Reading the substitutions in an antibody against a glycoside hydrolase domain protein

The target is a glycoside hydrolase family 13 domain protein from Verrucomicrobiota, possibly just one domain of it.

Target sequence: MAKQTEIPKKQAFRFTDPSAQSVQLVGDFTEWQKQAIPMHKGTGGVWTASVDLKPGMHHYLFIVDGEWCDDPECTLRVPNAYGGQNMVRKVV

Starting antibody Fv: VH: EVKLVESGPELKKPGETVKISCKASGFSFTDTLLNWVKQAPGKGLKWMGWINLNRRRPTYADDFKGRFAFSLETSASTAYLQINNLKNEDTATYFCARGYGVEMVAEYWGQGTTLTVSS VL: DIVMTQAPATLSVTPGDRVSLSCRASQSVSKDLYWYQQKSHESPRLLLKYADELESGIPSRFSGSGSGSDFTLTINSVEPEDVGMYYCQNGFFRRGTFGGGTKLEIK

Modelled complex:
């Protein structure tokens, strides 16, 4: 059987905040802040970004106007070393 | 050009209050944090916390919760550090510092404000 | 809080020496580690961000390495103007703790 685990798949992320002036996606796949991905503000204050991710579990958060924030729409979460939680995106 | 200019030296007595200013020019307010850093004479740098310039929300390091307050006067592009009930141990140089964008890194530093607290 | 430990406390060198300064974090900070230089009576100056990215205008003799909890600042060939204090700072997860500093001096 052919091995398919290394093929990245496009993943959409969104965060709704009409009052925010910047939102960035950060995660293990961005080396957190080092390669943070700027999100684009759309209609209704819905911020979006698309990222190609390999199959597996990816930890992430948002940075909203400089402050680290949970994804309120993410239900899969794990404790982190700093007293909070990381969001988890499962890519299949 | 990005520039941070702090208020001049202060000489105070214990129990008094001081308010140090940091005037910013040449930068965007859209997604940045402004840090305050203490350096006692002959000592290293100690991070005091930051204020979010968009949200106007301060965050204090554990050792600086209490007598210390960060605030903004947005119309004047000025941040303030207020220290109440001054103690001799508050004698130090106080820096304001910021990065570009959302980064914690301090790319731009004020010249420092020297505070002397003595009887 | 994350503790940042720098070693050695003082480093006495001869111009032209290759030197390495150590910074250790008590918990992983990924690559969110910054290096600053502070010369006598001056404000700190940013040298490196994200452990290994050289800041614009900083001489190429400065370099950084490390990830997680162990980091190194290297000066490939020390010049007399490099005398001063060197600080590392954690930037991970809004915890801006500085290390205690390393003093670099010419013997």
């Amino acid at each position: 059987m052919a091995k398919q685990t290394e093929i990245p798949k496009k993943q959409a992320f969104r965060f709704t905040d009409p009052s925010a002036q910047s939102v960035q996606l950060v995660g293990d796949f961005t080396e957190w802040q080092k390669q943070a991905i700027p999100m684009h503000k759309g209609t209704g204050g819905v911020w979006t970004a698309s990222v190609d991710l390999k199959p597996g579990m990816h930890h992430y958060l948002f940075i909203v106007d400089g402050e680290w924030c949970d994804d309120p729409e993410c239900t899969l979460r794990v404790p982190n070393a700093y007293g909070g939680q990381n969001m988890v995106r499962k890519v299949v | 050009e990005v520039k941070l200019v702090e208020s001049g030296p202060e000489l105070k007595k214990p129990g008094e209050t001081v308010k140090i200013s940091c005037k910013a020019s040449g930068f965007s307010f859209t997604d940045t944090l402004l840090n305050w850093v203490k350096q006692a004479p002959g000592k290293g740098l100690k991070w005091m916390g930051w204020i979010n310039l968009n949200r106007r929300r301060p965050t204090y390091a554990d050792d600086f919760k209490g007598r210390f307050a960060f605030s903004l006067e947005t119309s004047a592009s000025t941040a303030y550090l207020q220290i109440n009930n001054l103690k001799n141990e508050d004698t130090a140089t106080y820096f304001c510092a910021r990065g570009y964008g959302v980064e914690m890194v301090a790319e731009y530093w004020g010249q420092g404000t020297t505070l002397t607290v003595s009887s | 809080d994350i503790v940042m430990t720098q070693a050695p406390a003082t480093l006495s060198v001869t111009p032209g020496d290759r030197v390495s300064l150590s910074c250790r974090a008590s918990q992983s900070v990924s690559k969110d580690l910054y290096w600053y230089q502070q010369k006598s009576h001056e404000s700190p100056r940013l040298l490196l961000k994200y452990a290994d990215e050289l800041e614009s205008g900083i001489p190429s003799r400065f370099s950084g390495s490390g990830s997680g909890s162990d980091f190194t600042l290297t000066i490939n060939s020390v010049e007399p103007e490099d005398v001063g204090m060197y600080y590392c700072q954690n930037g991970f997860f809004r915890r801006g703790t500085f290390g205690g500093g390393t003093k670099l001096e010419i013997k």

The site spans strand residues including Asp17, Ser22, Gln24, Leu61, Ile63, Glu67 and Trp68, and loop residues including Ser19, Gln21, Glu31 to Lys34, Asp65, Gly66 and Tyr82. Target residues have no prefix, while H: and L: mark the binder's heavy and light chains, each numbered sequentially. All structures and outcomes here are computed, and none is measured experimentally.

Q: The starting design, the initial running best, has no reliably modelled placement, so its contacts are unknown. What do H:R55Q in CDR-H2 and H:V102S in CDR-H3 do?

A: The variant comes out behind in the prediction. Its placement is also uncertain, so contacts cannot explain why.

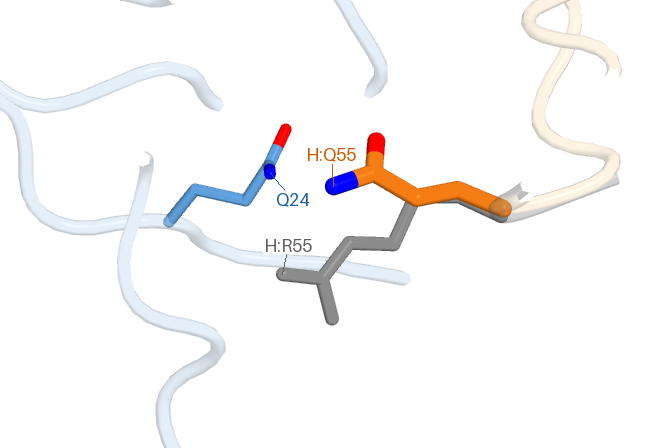
Overlay of H:R55Q near Gln24, with the old side chain gray, the new one orange and target residues blue. Only one of the repeated predictions is pictured each time, with dashes for its possible hydrogen bonds; the text goes by what most predictions agree on, which may be fewer bonds.

Q: What about L:F92H and L:R94L, at CDR-L3 positions with no known partners?

A: Predicted affinity decreases. No dependable pose emerges to suggest a reason.

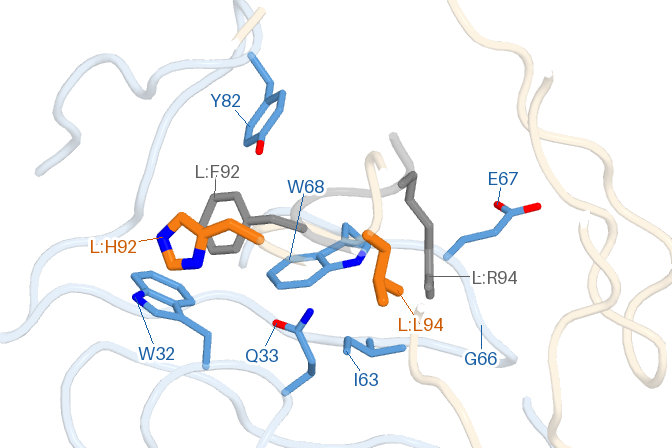
L:R94L and L:F92H near Trp32, Trp68 and Tyr82.

Q: H:R57E reverses a charge in CDR-H2, and L:E53V removes one in CDR-L2. With their contacts also unknown, how does this variant fare?

A: The pair is expected to hurt. The binder remains unplaced, and the starting design stays the running best.

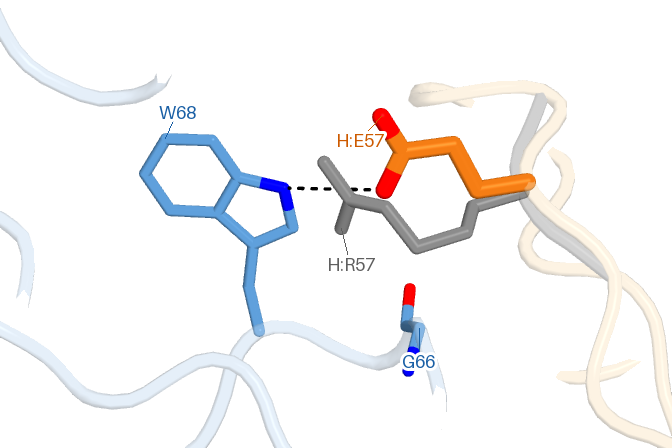
Overlay of H:R57E near Gly66 and Trp68.

Q: H:D31S removes an acid from CDR-H1, and H:N54Y adds a ring to CDR-H2, again without known contacts. What follows?

A: Predicted affinity increases, a definite pose appears, and both substitutions are carried forward. H:Tyr54 hydrogen-bonds to Gln21 and the Ser19 backbone while resting against Gln21 and Asp65. A ring bearing a hydroxyl plausibly suits this polar patch. H:Ser31 makes no lasting contact, though shedding an acid may also matter.

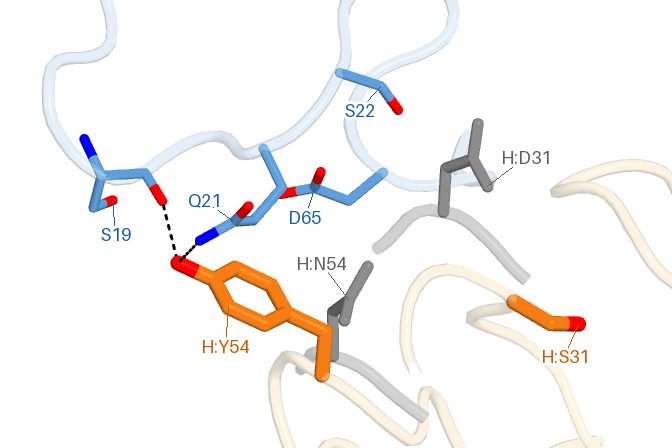
H:N54Y and H:D31S near Ser19, Gln21 and Asp65.

Q: H:Leu33 in CDR-H1 lies against Gly66, and L:Phe93 in CDR-L3 against Leu61, Trp68, Asn80 and Tyr82. What is the effect of H:L33M with L:F93V?

A: Predicted affinity decreases sharply, and the pose becomes unreliable. Valine is probably too small for this largely hydrophobic patch, although the methionine may share responsibility.

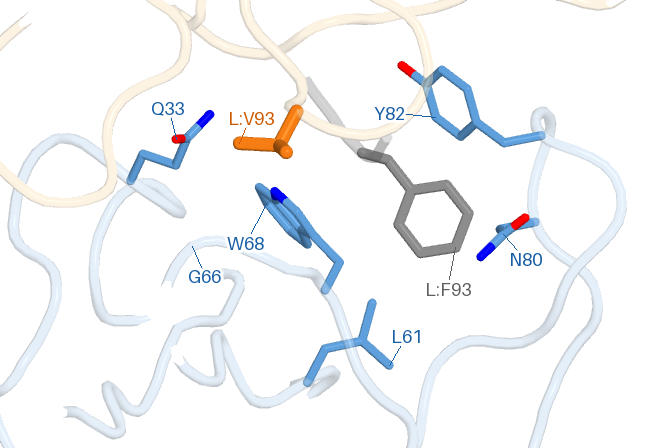
Overlay of L:F93V near Leu61, Trp68 and Tyr82.

Q: H:Gly101 in CDR-H3 has no stable partner, while L:Arg94 leans on Trp68 and hydrogen-bonds to its backbone. How do H:G101F and L:R94G perform?

A: They come out ahead in the prediction and join the running best. H:Phe101 meets Ser22, and L:Gly94 only grazes Trp68. H:Trp50 gains packing with Glu67, and L:Tyr50 a backbone hydrogen bond with Lys34. The added ring and a slight resettling may outweigh the arginine's lost contacts.

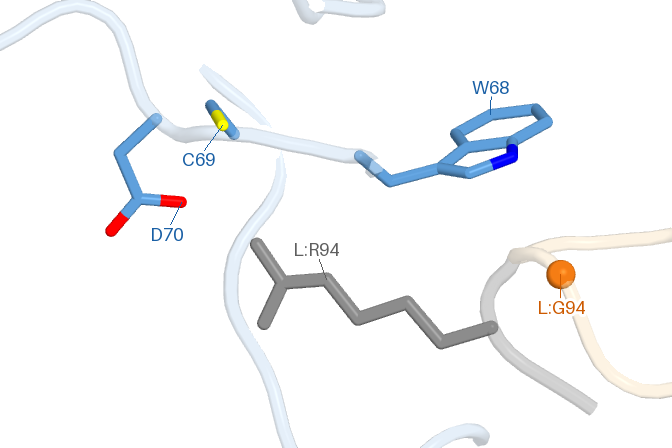
L:R94G near Trp68, Cys69 and Asp70.

Q: H:Glu103 in CDR-H3 just brushes Gln33, and L:Phe93 still occupies its patch by Trp68. What happens with H:E103T and L:F93Q?

A: The pair is predicted to weaken binding greatly, leaving no trustworthy pose. Since H:Glu103 touches so little, the likelier cause is putting a polar amide against Leu61, Trp68 and Tyr82.

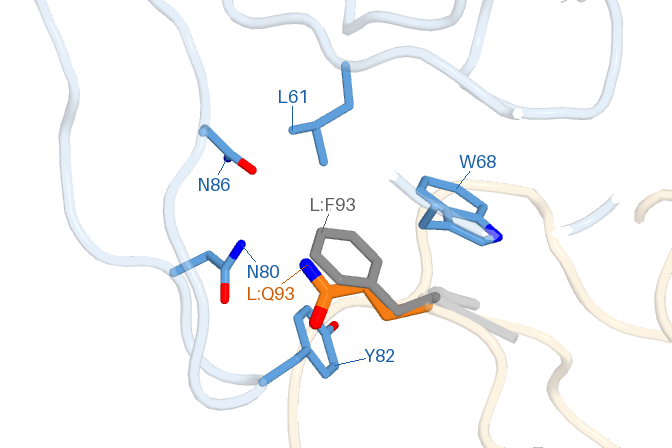
Overlay of L:F93Q near Leu61, Trp68 and Tyr82.

Q: L:Tyr50 in CDR-L2 packs with Gln33 and Lys34 and has a backbone hydrogen bond with the latter. L:Phe92 contacts Trp32, Trp68 and Tyr82. What do L:Y50R and L:F92W bring?

A: The variant falls far behind in the prediction and cannot be placed reliably. Arginine may repel Lys34, tryptophan may crowd its aromatic neighbours, or both.

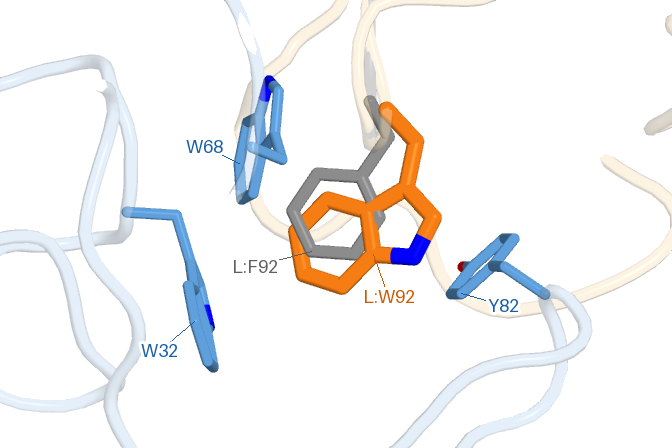
Overlay of L:F92W near Trp32, Trp68 and Tyr82.

Q: H:Val102 rests on Asp65 and Gly66, and L:Ser30 in CDR-L1 on Trp32. What is the outcome of H:V102T with L:S30G?

A: Predicted affinity decreases. H:Thr102 shifts to Gln24, and L:Gly30 loses touch with the target. H:Phe101 gains Asp65 and Gly66, and H:Asn52 gains Glu67, but packing of H:Trp50 with Glu67 and H:Arg55 with Asp65 disappears. These losses may outweigh the gains.

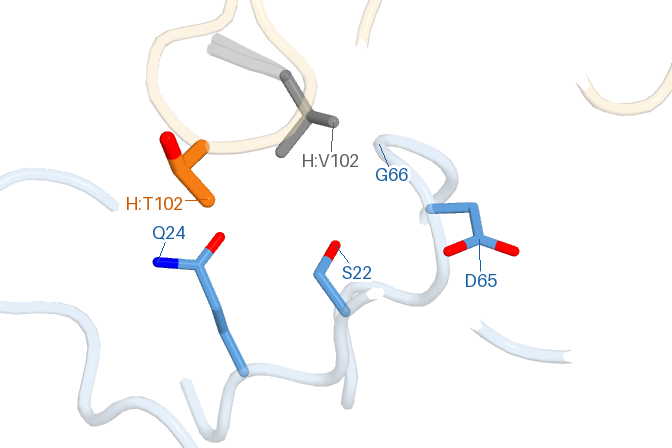
H:V102T near Gln24, Asp65 and Gly66.

Q: Suppose H:V102T, again replacing the valine on Asp65 and Gly66, accompanies H:M104F, at a CDR-H3 position without steady contacts. What then?

A: This pair is expected to help, and both are kept. H:Thr102 again meets Gln24, while H:Phe104 skims Gln33. H:Thr30 gains packing and H:Tyr54 a hydrogen bond with Gln21, and H:Phe101 reaches Asp65, although L:Glu53 loses its salt bridge to Lys34. The threonine appears in both this variant and the previous one, so its partner substitution probably decides the difference.

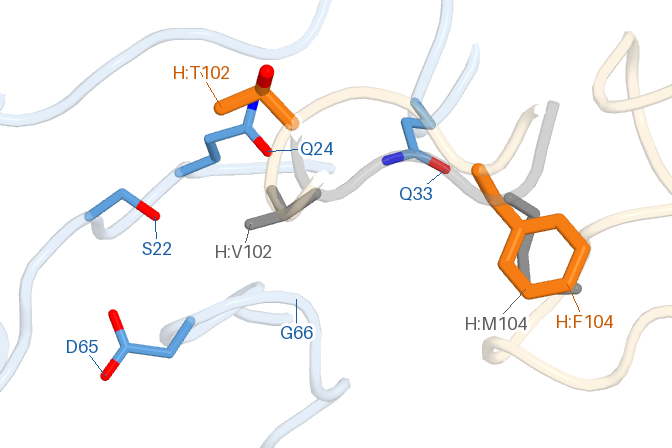
H:V102T and H:M104F near Gln24, Gln33 and Asp65.

Q: H:Arg57 lies along Glu67 and forms a salt bridge with it, while L:Gly91 in CDR-L3 has no regular contact. How do H:R57T and L:G91N compare with the running best?

A: They come out behind in the prediction. H:Thr57 hydrogen-bonds to Glu67, and L:Asn91 scarcely reaches Gln33 and Trp68. Contacts grow around Gln33, but H:Trp50 leaves Glu67, and hydrogen bonds from H:Tyr54 to Gln21 and H:Arg55 to Ser19 vanish. A looser CDR-H2 may be the cost.

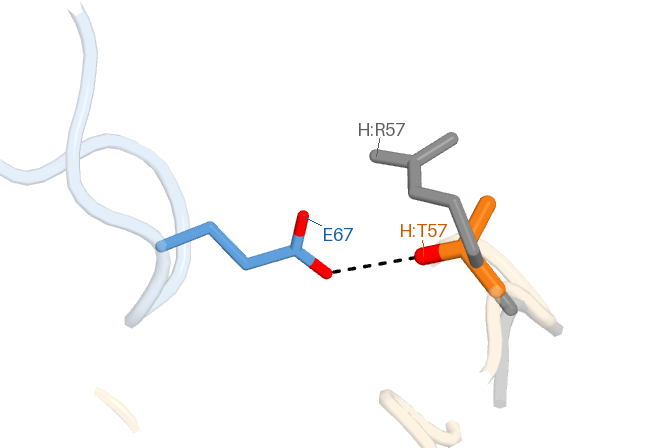
H:R57T beside Glu67.

Q: H:Gly99 and H:Tyr100 in CDR-H3 make no persistent contacts. L:Lys31 in CDR-L1 touches Glu31 and Lys34, forming a salt bridge with the former but sharing the latter's charge. What do H:G99Q, H:Y100L and L:K31Y do together?

A: They are predicted to strengthen binding and enter the running best. L:Tyr31 covers the same residues, giving up the salt bridge but presumably relieving repulsion. H:Gln99 and H:Leu100 stay off the target yet may reshape their loop, since H:Phe101 gains Gln21, H:Phe104 settles against Gln33 and Ala36, and H:Thr102 leaves Gln24. No one substitution can be credited.

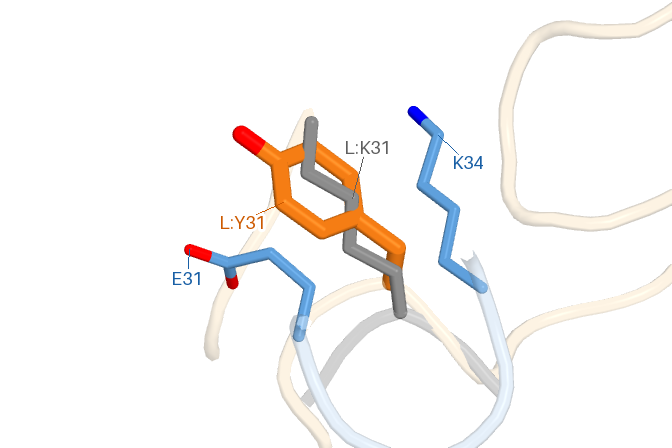
L:K31Y beside Glu31 and Lys34.

Q: H:Phe101 now spans Gln21, Ser22, Asp65 and Gly66, while H:Phe104 contacts Gln33, Ala36 and Ile63. What results from H:F101S with H:F104Y?

A: Predicted affinity decreases steeply. H:Ser101 retains only Asp65, and H:Tyr104 only Gln33. H:Thr102 regains Gln24, but H:Trp50 loses Glu67. Serine likely leaves a gap, and the tyrosine hydroxyl may fit poorly near nonpolar Ala36 and Ile63.

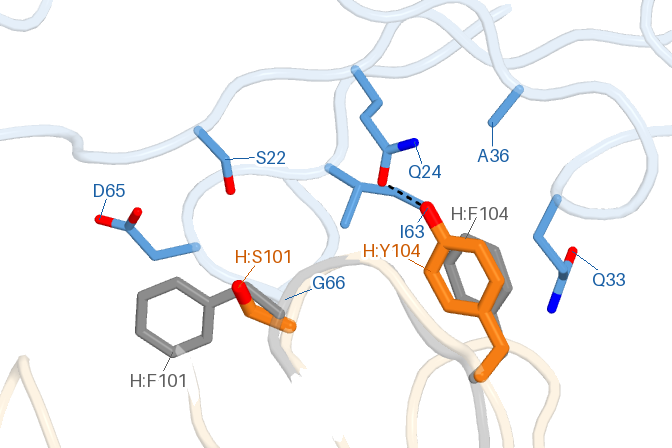
H:F101S and H:F104Y near Ser22, Gln33, Ile63 and Asp65.

Q: H:Arg55 forms salt bridges with Asp17 and Asp65 and hydrogen-bonds to Ser19. L:Asp32 in CDR-L1 touches and hydrogen-bonds to Gln33, and L:Asp52 in CDR-L2 pairs with Lys34. What about H:R55K, L:D32L and L:D52E?

A: The combination is expected to hurt badly. H:Lys55 holds only Asp65, L:Leu32 touches Gln33 without a hydrogen bond, and L:Glu52 disengages. L:Gly91 gains a backbone hydrogen bond with Gln33, but H:Phe104 loses Ala36 and L:Tyr31 loses Lys34. Keeping a charge seems insufficient when side-chain geometry changes.

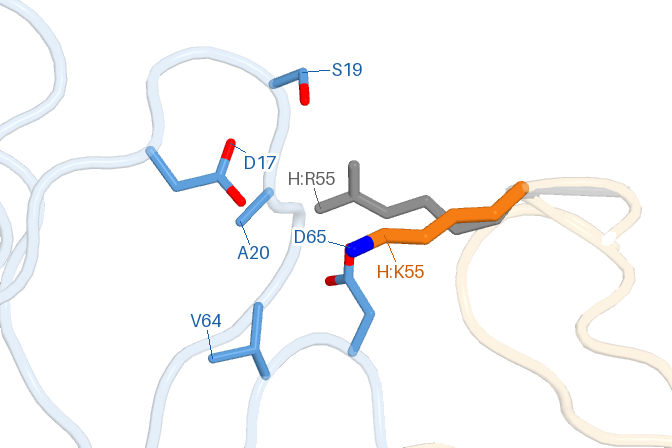
H:R55K near Asp17, Ser19 and Asp65.

Q: H:Tyr54 hydrogen-bonds to Ser19 and Gln21 and rests on Gln21 and Asp65, while L:Asp32 engages Gln33. How does H:Y54M with L:D32E turn out?

A: It is predicted to weaken binding. H:Met54 preserves the packing without the hydrogen bonds, while H:Arg55 loses Ser19 and H:Phe101 loses Gln21. L:Glu32 still touches Gln33 and bonds to the backbone of Gln33 and Lys34, making the missing tyrosine the likelier cause.

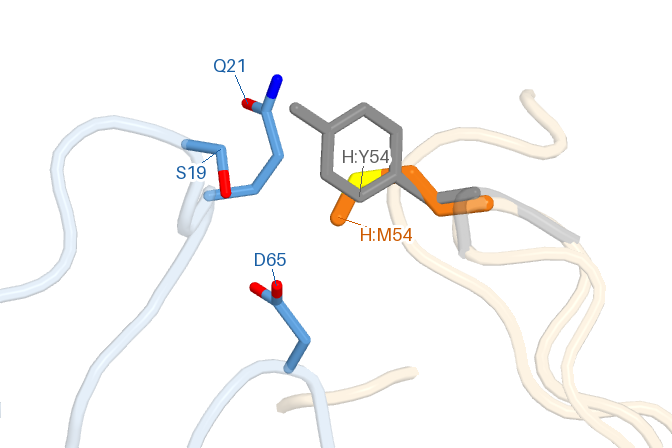
H:Y54M near Ser19, Gln21 and Asp65.

Q: H:Arg57 has its salt bridge to Glu67, and L:Tyr50 lies against Gln33 and Lys34. What do H:R57H and L:Y50F change?

A: Predicted affinity stays about level, and the running best is retained. L:Phe50 keeps the same packing, suggesting the hydroxyl is dispensable. H:His57 hardly meets Glu67, H:Trp50 loses that residue, and H:Arg55 loses Ser19. The contacts do not explain why this costs so little.

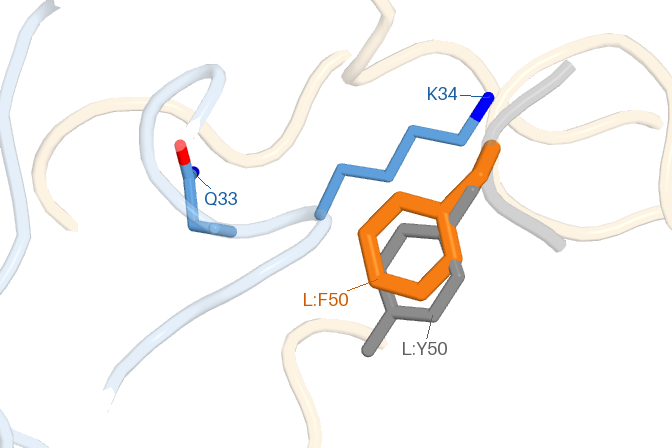
L:Y50F beside Gln33 and Lys34.

Q: H:Arg55 engages Asp17, Ser19 and Asp65, and L:Phe93 sits against Leu61, Trp68 and Tyr82. What is predicted for H:R55N with L:F93E?

A: The variant comes out far behind in the prediction, with no credible placement. Asparagine cannot form salt bridges, and glutamate brings charge to a hydrophobic patch. Either could be responsible.

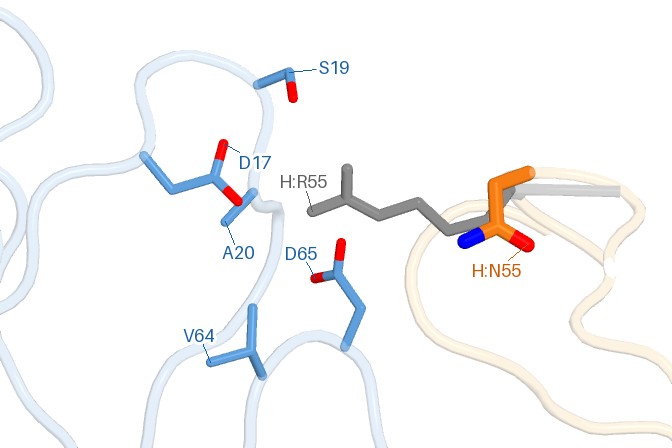
Overlay of H:R55N near Asp17, Ser19 and Asp65.

Q: H:Leu33 touches Gly66, and L:Phe93 has the same neighbours as before. How do H:L33I and L:F93L fare?

A: Predicted affinity decreases, though the pose survives. H:Ile33 keeps Gly66, while L:Leu93 keeps Trp68 and Tyr82 but misses Leu61. H:Ser31 replaces H:Tyr54 in hydrogen-bonding to Gln21, and H:Asn52 replaces H:Trp50 in packing against Glu67. Leucine probably fills the patch less completely than phenylalanine.

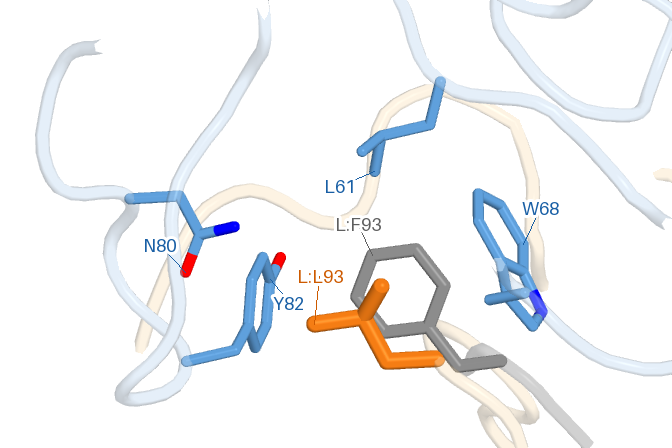
L:F93L near Leu61, Trp68 and Tyr82.

The overall best design carries H:D31S, H:N54Y, H:G99Q, H:Y100L, H:G101F, H:V102T, H:M104F, L:K31Y and L:R94G. It comes out far ahead of the start in the prediction, with a confidently modelled interface.

Final sequence: VH: EVKLVESGPELKKPGETVKISCKASGFSFTSTLLNWVKQAPGKGLKWMGWINLYRRRPTYADDFKGRFAFSLETSASTAYLQINNLKNEDTATYFCARQLFTEFVAEYWGQGTTLTVSS VL: DIVMTQAPATLSVTPGDRVSLSCRASQSVSYDLYWYQQKSHESPRLLLKYADELESGIPSRFSGSGSGSDFTLTINSVEPEDVGMYYCQNGFFGRGTFGGGTKLEIK

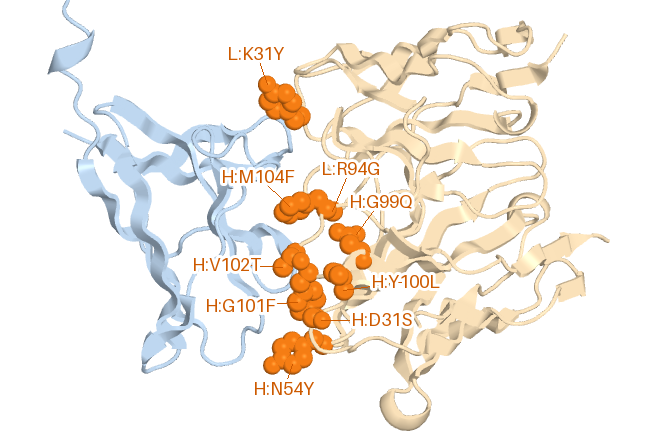
The final complex, with the target pale blue, the binder pale orange and side chains differing from the start as orange spheres.

Every variant combines substitutions, so what this target wants at each position is an inference. Around Asp17, Ser19, Gln21 and Asp65, the predictions favor the ring and hydroxyl of H:Tyr54 and the branching, positive tip of H:Arg55. Glu67 is met by H:Trp50, H:Asn52 and H:Arg57, though the arginine's salt bridge appears dispensable in one pairing.

The predictions also favor phenylalanine at L:93 against Leu61, Trp68 and Tyr82, at L:92 beside Tyr82, at H:101 across Gln21, Ser22, Asp65 and Gly66, and at H:104 near Ala36 and Ile63. The Glu31 to Lys34 loop suits uncharged rings at L:31 and L:50, with aspartate at L:32 for Gln33 and at L:52 for Lys34.

They argue against smaller, polar or charged residues at L:93, shrinking H:101, replacing H:Arg55 even with lysine, and placing positive charge beside Lys34. Extra bulk at L:92 and a hydroxyl at H:104 are also suspect.